Nanobody edits against the chaperone FliS

A lone tryptophan stands out among the smaller side chains of this mostly helical site on FliS, a flagellar secretion chaperone from Gammaproteobacteria. Every structure and binding outcome here was computed, and nothing was measured.

Target sequence: MNGATALKQYQQVGVHGAIMDASPHRLIQMLLDGALTRILAAKGHMKQNNISKKGEQIGSAISIIESLKASLDFEQGGEISKNLDALYEYIGHVLLKANTDNNSELLDEAGQLISQIKMGWDAIDPNAAQR

Starting nanobody sequence: QVQLVESGGGLVQAGGSLRLSCAASGSTSGLQQMGWYRQAPGKQRELVATIVTPDFLDYADSVKGRFTISRDNAKNTVYLQMNSLKPEDTAVYYCRHRITRGLGSTDYWGQGTQVTVSS

Predicted complex (target, then binder):
């Protein structure tokens, strides 16, 4: 099984049922991973000089960031939610500028910031939250 | 409070197409997961399709390749384009919005729209 075929089958199986059963915690994990995947794809399209597909992937990542921003609970999250809101807004601007300027270093910056957010989010133990 | 209004159901011959629409009104602040479920007589309600972003979505295996879910954020509307319809697609189709904030979610459901696919 070649890598492209295995990835396509994995994505279909991984997406099948996952969103339907997702807790808020898992849904956010999936969105963070989705944004990272789009950024990586956009970098590949930049390398291939495919401006159209690069723009599509960056646009998709921006849409995911807006959904993540919309998920914040300022009443219960307080300062953490305010900091994440500002960070998501910054990431959105970085992605837009990366697209406008065709700049892969800005994609790297956005990806590193999202990875840091994901590390913090993944550190929340969903089993401990259930207790 | 969110209210959902479905439209676009009806009677169609096998192989035909229908497009369902579901418009949301009221406060929709939060992460919105929109989708379609269906229930045939005597059967359990099942997921048909759900969408969070244009490229972050899911389909039931039975409708993959035939149905397409999409959303228009400006109109707060979710669509289900149903192609190559089969008699087994006959059901009441329900629109669903799930709004997530922090660690909490609220589900809203429409009243349903009938889809009947004749042989």
């Amino acid at each position: 099984m070649n890598g492209a075929t295995a990835l396509k089958q994995y994505q279909q199986v991984g997406v099948h049922g996952a969103i339907m059963d997702a807790s808020p915690h898992r849904l956010i994990q999936m969105l963070l991973d989705g944004a990272l995947t789009r950024i990586l794809a956009a970098k590949g399209h930049m390398k291939q000089n495919n401006i159209s597909k690069k723009g599509e992937q960056i646009g998709s990542a921006i849409s995911i960031i807006e959904s993540l921003k919309a998920s914040l609970d300022f009443e219960q999250g307080g300062e953490i939610s305010k900091n994440l809101d500002a960070l998501y807004e910054y990431i959105g601007h970085v992605l837009l500028k990366a697209n406008t300027d065709n700049n892969s270093e800005l994609l790297d910056e956005a990806g590193q910031l999202i990875s840091q957010i994901k590390m913090g989010w993944d550190a929340i133990d969903p089993n401990a939250a259930q207790r | 409070q969110v209210q959902l209004v479905e439209s676009g159901g009806g009677l169609v011959q096998a192989g035909g197409s229908l497009r369902l629409s579901c418009a949301a009104s009221g406060s929709t602040s939060g992460l919105q997961q929109m989708g379609w479920y269906r229930q045939a007589p005597g059967k359990q309600r099942e997921l048909v399709a759900t969408i969070v972003t244009p490229d972050f979505l899911d389909y039931a295996d039975s409708v993959k390749g035939r149905f397409t879910i999409s959303r228009d954020n400006a109109k707060n509307t979710v669509y289900l384009q149903m192609n190559s319809l089969k008699p087994e697609d006959t059901a009441v189709y329900y629109c669903r919005h799930r709004i997530t904030r922090g660690l909490g979610s609220t589900d809203y459901w429409g009243q349903g729209t009938q889809v009947t696919v004749s042989s």

Residues are numbered sequentially along each chain, not by an antibody scheme. Each variant was made by editing the parent, the best nanobody so far, and was compared with it.

The Q33→N variant, edited in CDR1, was predicted to bind about as well as the parent. Glutamine had only grazed target I19, and the shorter asparagine grazed target I19 and L27. Binder Y37 picked up target M20, but neither amide packed firmly, and the parent stayed.

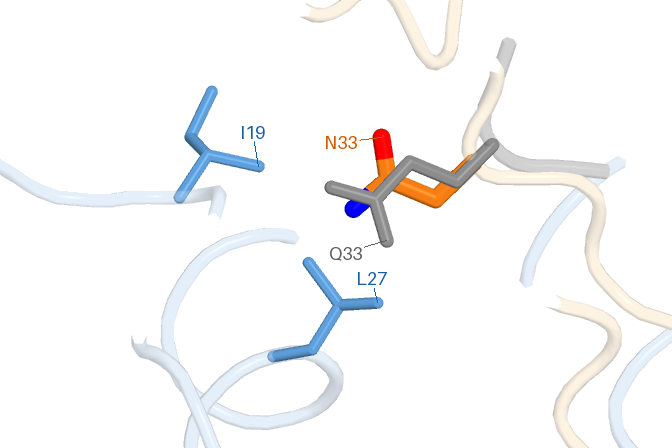
Binder edit Q33→N near target I19 and L27, with the old side chain gray, the new one orange and target residues blue. Throughout, dashed lines are the polar contacts of just the one model drawn; some don't hold up in repeat predictions, and the text doesn't count them.

M34→L in CDR1 with T100→I in CDR3 was likely an improvement. Neither residue at 34 held a steady target contact, and both residues at 100 packed against target P24. Binder D58 gained target M20, while binder L31 lost target L27. Isoleucine may suit a nonpolar proline ring, but the contacts did not single out either edit. Both were carried forward.

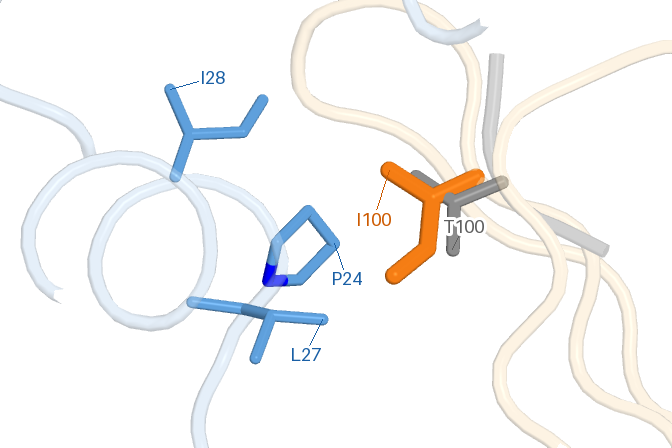
Binder edit T100→I near target P24, L27 and I28.

With Y59→K in CDR2 and G102→W in CDR3, predicted binding held steady. Lysine lost tyrosine's faint touch on target M20. Tryptophan kept glycine's backbone hydrogen bond with target S71 and spread across target L72, Q76, G77, I80, S81, L84 and W121. Binder R96 also formed a salt bridge with target D21. The added contact brought no clear benefit, and the parent stayed.

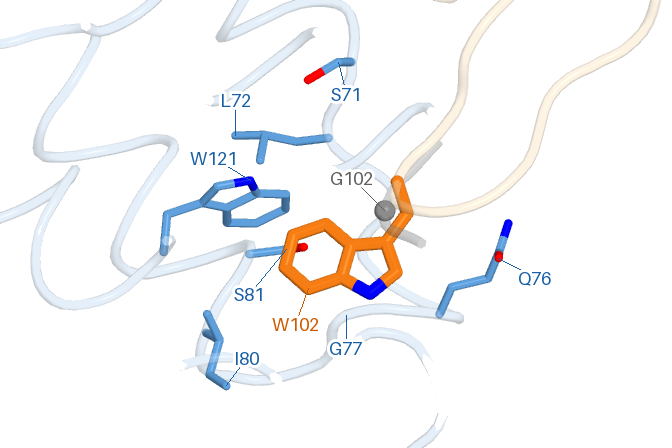
Binder edit G102→W near target S71, L72, I80 and W121.

The prediction for R98→P with G102→L, both in CDR3, was a large setback. In the parent, these positions had hydrogen-bonded to the backbone of target A22 and S71, respectively. The variant could not be placed reliably on the target, so there were no new contacts to interpret. Both edits restrict backbone freedom and might have disturbed the loop.

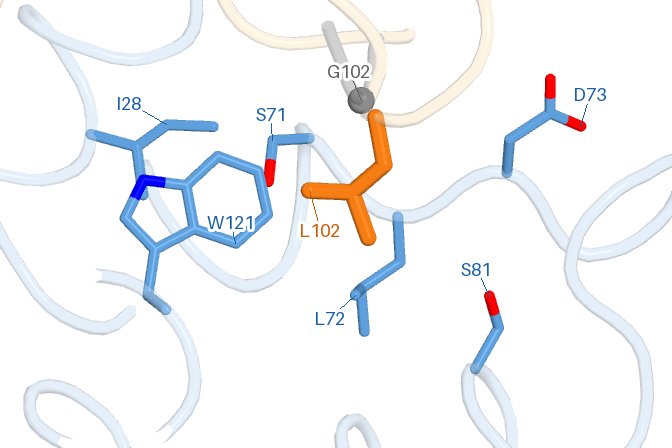
Binder edit G102→L near target S71, L72, D73 and W121.

The Q33→V variant's affinity probably rose above the parent's. In this parent, glutamine had hydrogen-bonded to the backbone of target I19 and leaned on target L27. Valine instead packed against target M20. Binder D58 let go of that methionine, but binder R96 packed on it and R98 bonded to its backbone, while binder L31 regained target L27. A compact nonpolar side chain seemed to suit this greasy patch better than an amide. This variant became the parent.

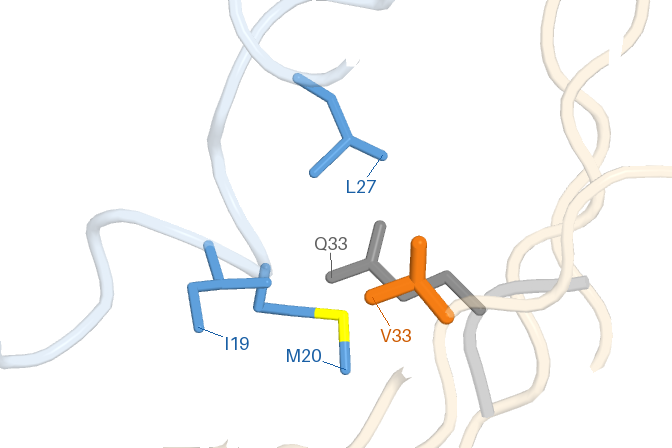
Binder edit Q33→V near target I19, M20 and L27.

Against the new parent, the CDR1 variant with L31→F and L34→G was probably the weaker binder. Binder L31 had nestled against target L27, L31, S67 and S71. Phenylalanine lost target L27, though it added packing and a backbone hydrogen bond at target A70. Position 34 still only brushed target M20. Binder T50 and F56 lost target I19, and binder T53 lost target S63, suggesting that the larger ring, the glycine or both had shifted CDR2.

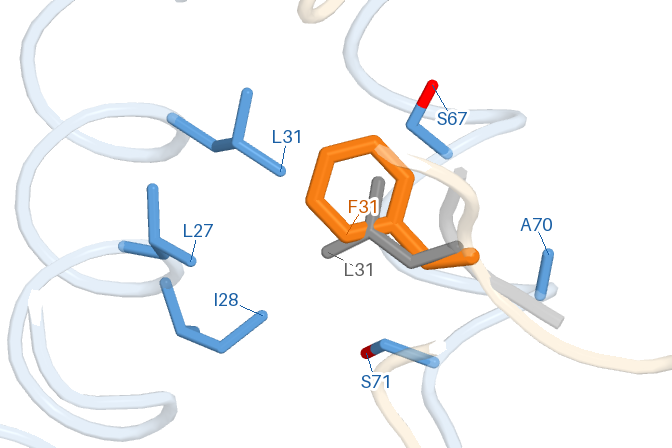
Binder edit L31→F near target L27, L31, S67, A70 and S71.

T53→H with D58→N, both in CDR2, was likely a setback. Histidine kept threonine's packing on target S63 and I64 and added a hydrogen bond to that serine. Asparagine gave up aspartate's bond to the backbone of target G17 and rested on target I19. Binder F56 traded target I19 for I64, and binder D55 swapped its backbone bond to target R38 for a salt bridge. The new contacts apparently did not make up for those displaced.

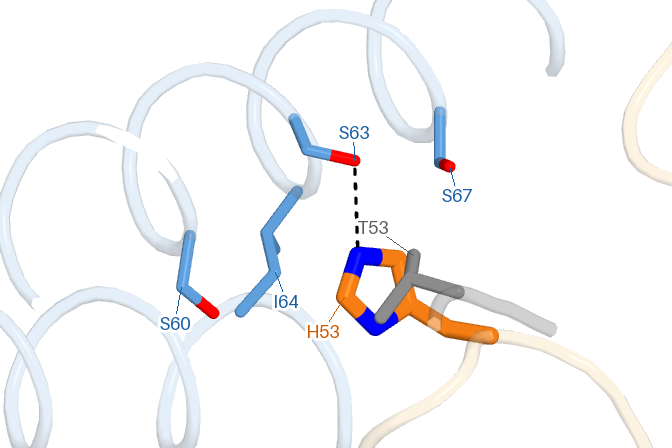
Binder edit T53→H near target S60, S63, I64 and S67.

With R98→P alone, modelled binding was essentially unchanged. Arginine's hydrogen bonds to the backbone of target M20 and A22 gave way to proline packing against M20. This pointed to G102→L, or the pairing, as the cause of the earlier large setback, although that variant had a different parent.

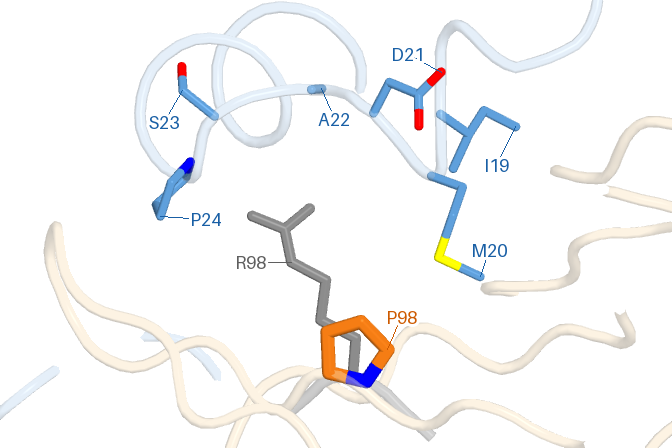
Binder edit R98→P near target M20, D21 and A22.

For L103→F in CDR3, the computed result was a neutral change. Leucine already lay against target H25 and the site's tryptophan, W121. Phenylalanine kept both and reached target I124 and A129. Either hydrophobic side chain seemed adequate, so the parent kept leucine.

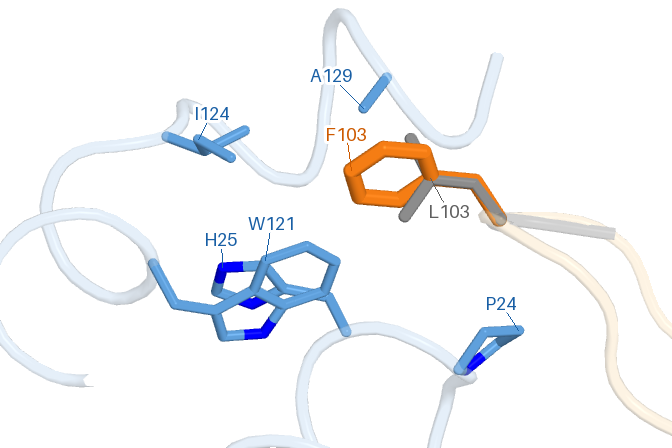
Binder edit L103→F near target H25, W121, I124 and A129.

With D55→T in CDR2 and I100→T in CDR3, affinity probably stayed level with the parent's. T55 preserved the backbone bond to target R38 and the hydrogen bond to target S60, so neither required aspartate's charge. T100 kept target P24 but lost target L27, which binder V33 picked up. This cast doubt on how much isoleucine mattered at 100, though the other edit might have masked a loss.

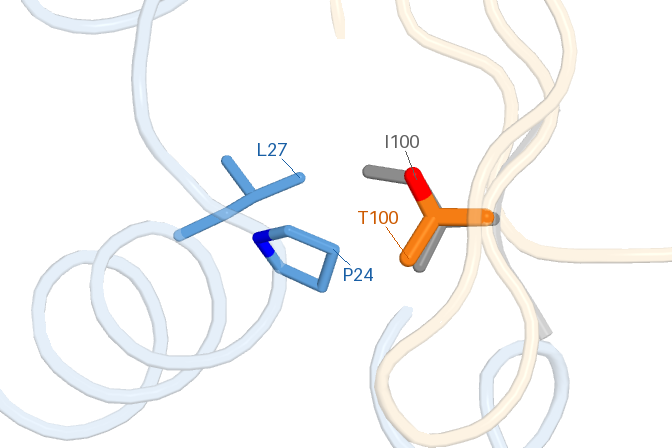
Binder edit I100→T near target P24 and L27.

The L31→I variant was predicted to bind more weakly than the parent. Isoleucine kept target L31, S67 and S71 but lost target L27, and new bonds from binder S29 and G30 to the backbone of target A70 did not appear to compensate. The two side chains are the same size, so leucine's more distant branch point probably fitted this hollow better.

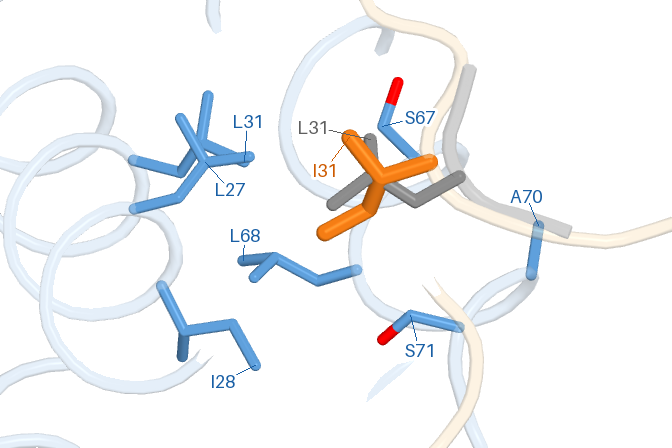
Binder edit L31→I near target L27, L31, S67 and S71.

V33→Q in CDR1 with V52→I in CDR2 was likely a step backward. Glutamine recovered its bond to the backbone of target I19, but both position 33 and binder R96 stopped packing on target M20. Isoleucine reached target L27, where valine had only skimmed target I19, L31 and S67. Binder L31 lost both target leucines. The result fitted the earlier preference for valine at 33.

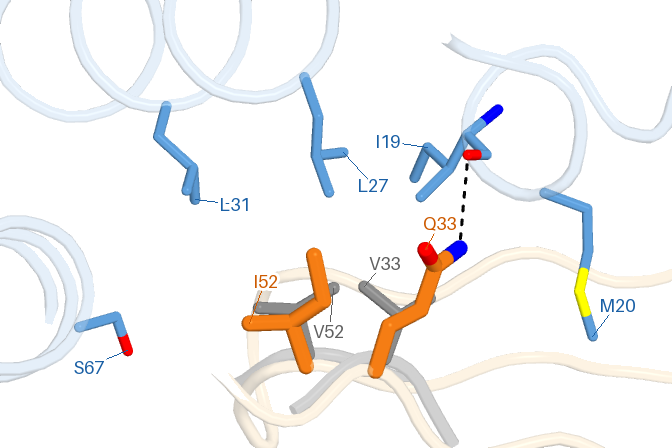
Binder edits V33→Q and V52→I near target I19, M20, L27, L31 and S67.

With L31→F and G102→K, predicted binding weakened sharply. This time phenylalanine kept target L27 but exchanged target S67 for F74. Lysine lost glycine's backbone bond with target S71 and only brushed target D73 and F74. Binder L103 came away from target H25 and W121, and binder T53 from target S63. CDR3 seemed to have slipped from its seat, though neither edit could be blamed alone.

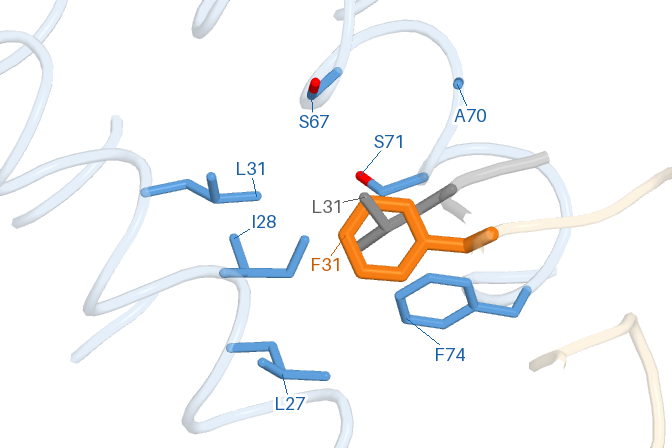
Binder edit L31→F near target L27, L31, S67, S71 and F74.

R98→I came out as a neutral change in the predictions. Like proline, isoleucine replaced arginine's bonds to the backbone of target M20 and A22 with packing against M20. Nonpolar contact could apparently stand in for hydrogen bonding here, and the parent stayed.

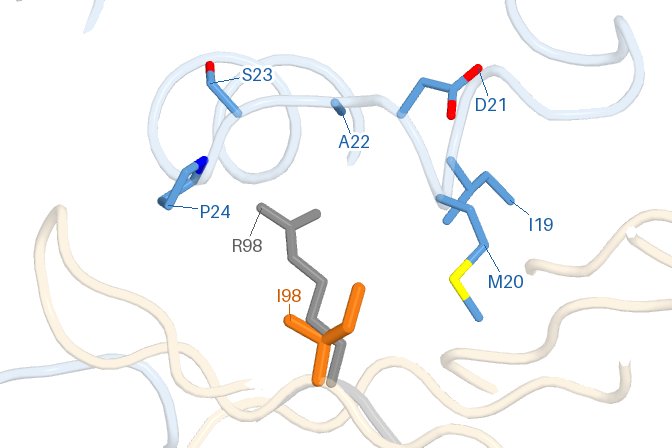
Binder edit R98→I near target M20, D21 and A22.

The D58→W variant's affinity probably matched the parent's. Tryptophan gave up the hydrogen bond to the backbone of target G17 and lay against target H16, seemingly an even trade. Losing that bond alone was therefore unlikely to explain the setback from T53→H with D58→N.

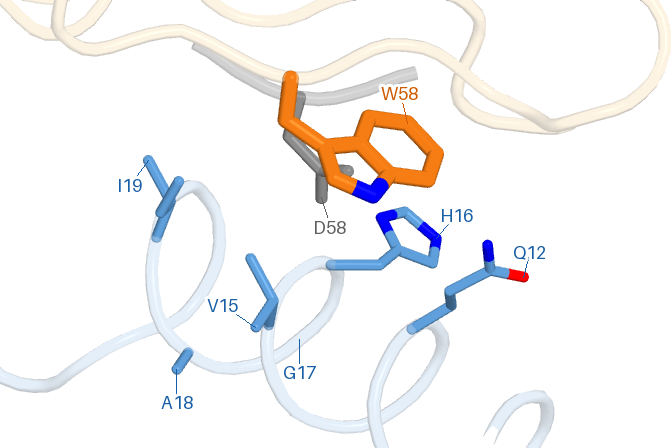
Binder edit D58→W near target H16, G17 and I19.

The V52→I variant was probably as good a binder as the parent. The extra carbon turned light touches on target I19 and L31 into packing, and binder F56 gained target I64. Being tolerated alone, this edit left V33→Q as the likelier cause of the setback when the two were paired.

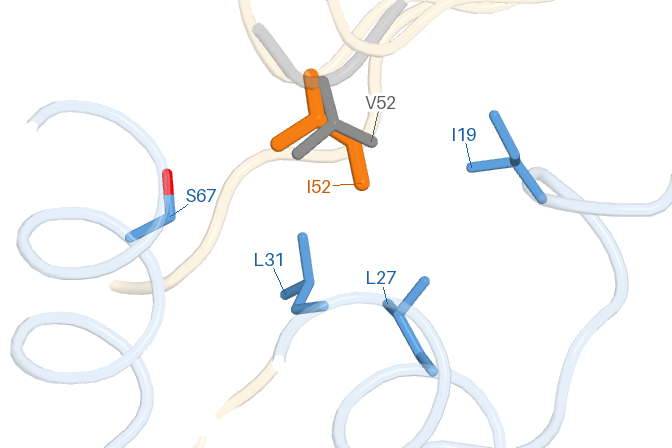
Binder edit V52→I near target I19, L27, L31 and S67.

The best design overall carried Q33→V, M34→L and T100→I. It had a confidently modelled interface and was predicted to bind far better than the start.

Final nanobody sequence: QVQLVESGGGLVQAGGSLRLSCAASGSTSGLQVLGWYRQAPGKQRELVATIVTPDFLDYADSVKGRFTISRDNAKNTVYLQMNSLKPEDTAVYYCRHRIIRGLGSTDYWGQGTQVTVSS

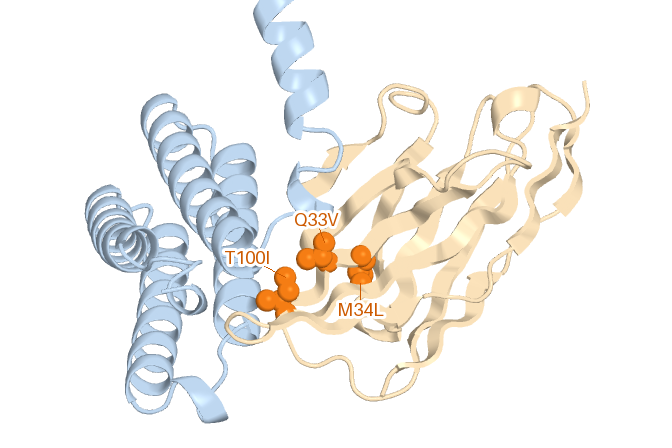
The final complex, with the target pale blue, the binder pale orange and side chains that differ from the start as orange spheres.

The predictions favor a binder that covers the target's nonpolar I19, M20, L27 and L31. The clearest preferences were for binder leucine at 31, against the two target leucines, and a compact nonpolar residue at 33, against target M20. Binder L47, T50, F56 and R96 completed this patch. In CDR2, T53 packed on target S63 and I64, while aspartate or threonine at 55 could hydrogen-bond to target R38 and S60. In CDR3, the models favor keeping the backbone bond from 102 to target S71, with leucine or phenylalanine at 103 against target W121.

Binder positions 52, 58 and 98 tolerated substitution, but extra bulk and extra contacts did not by themselves raise predicted affinity. The predictions argue against isoleucine at 31 and an amide at 33. Less certainly, since they appeared only in paired edits, they also disfavor phenylalanine at 31, glycine at 34, histidine at 53, and leucine or lysine at 102.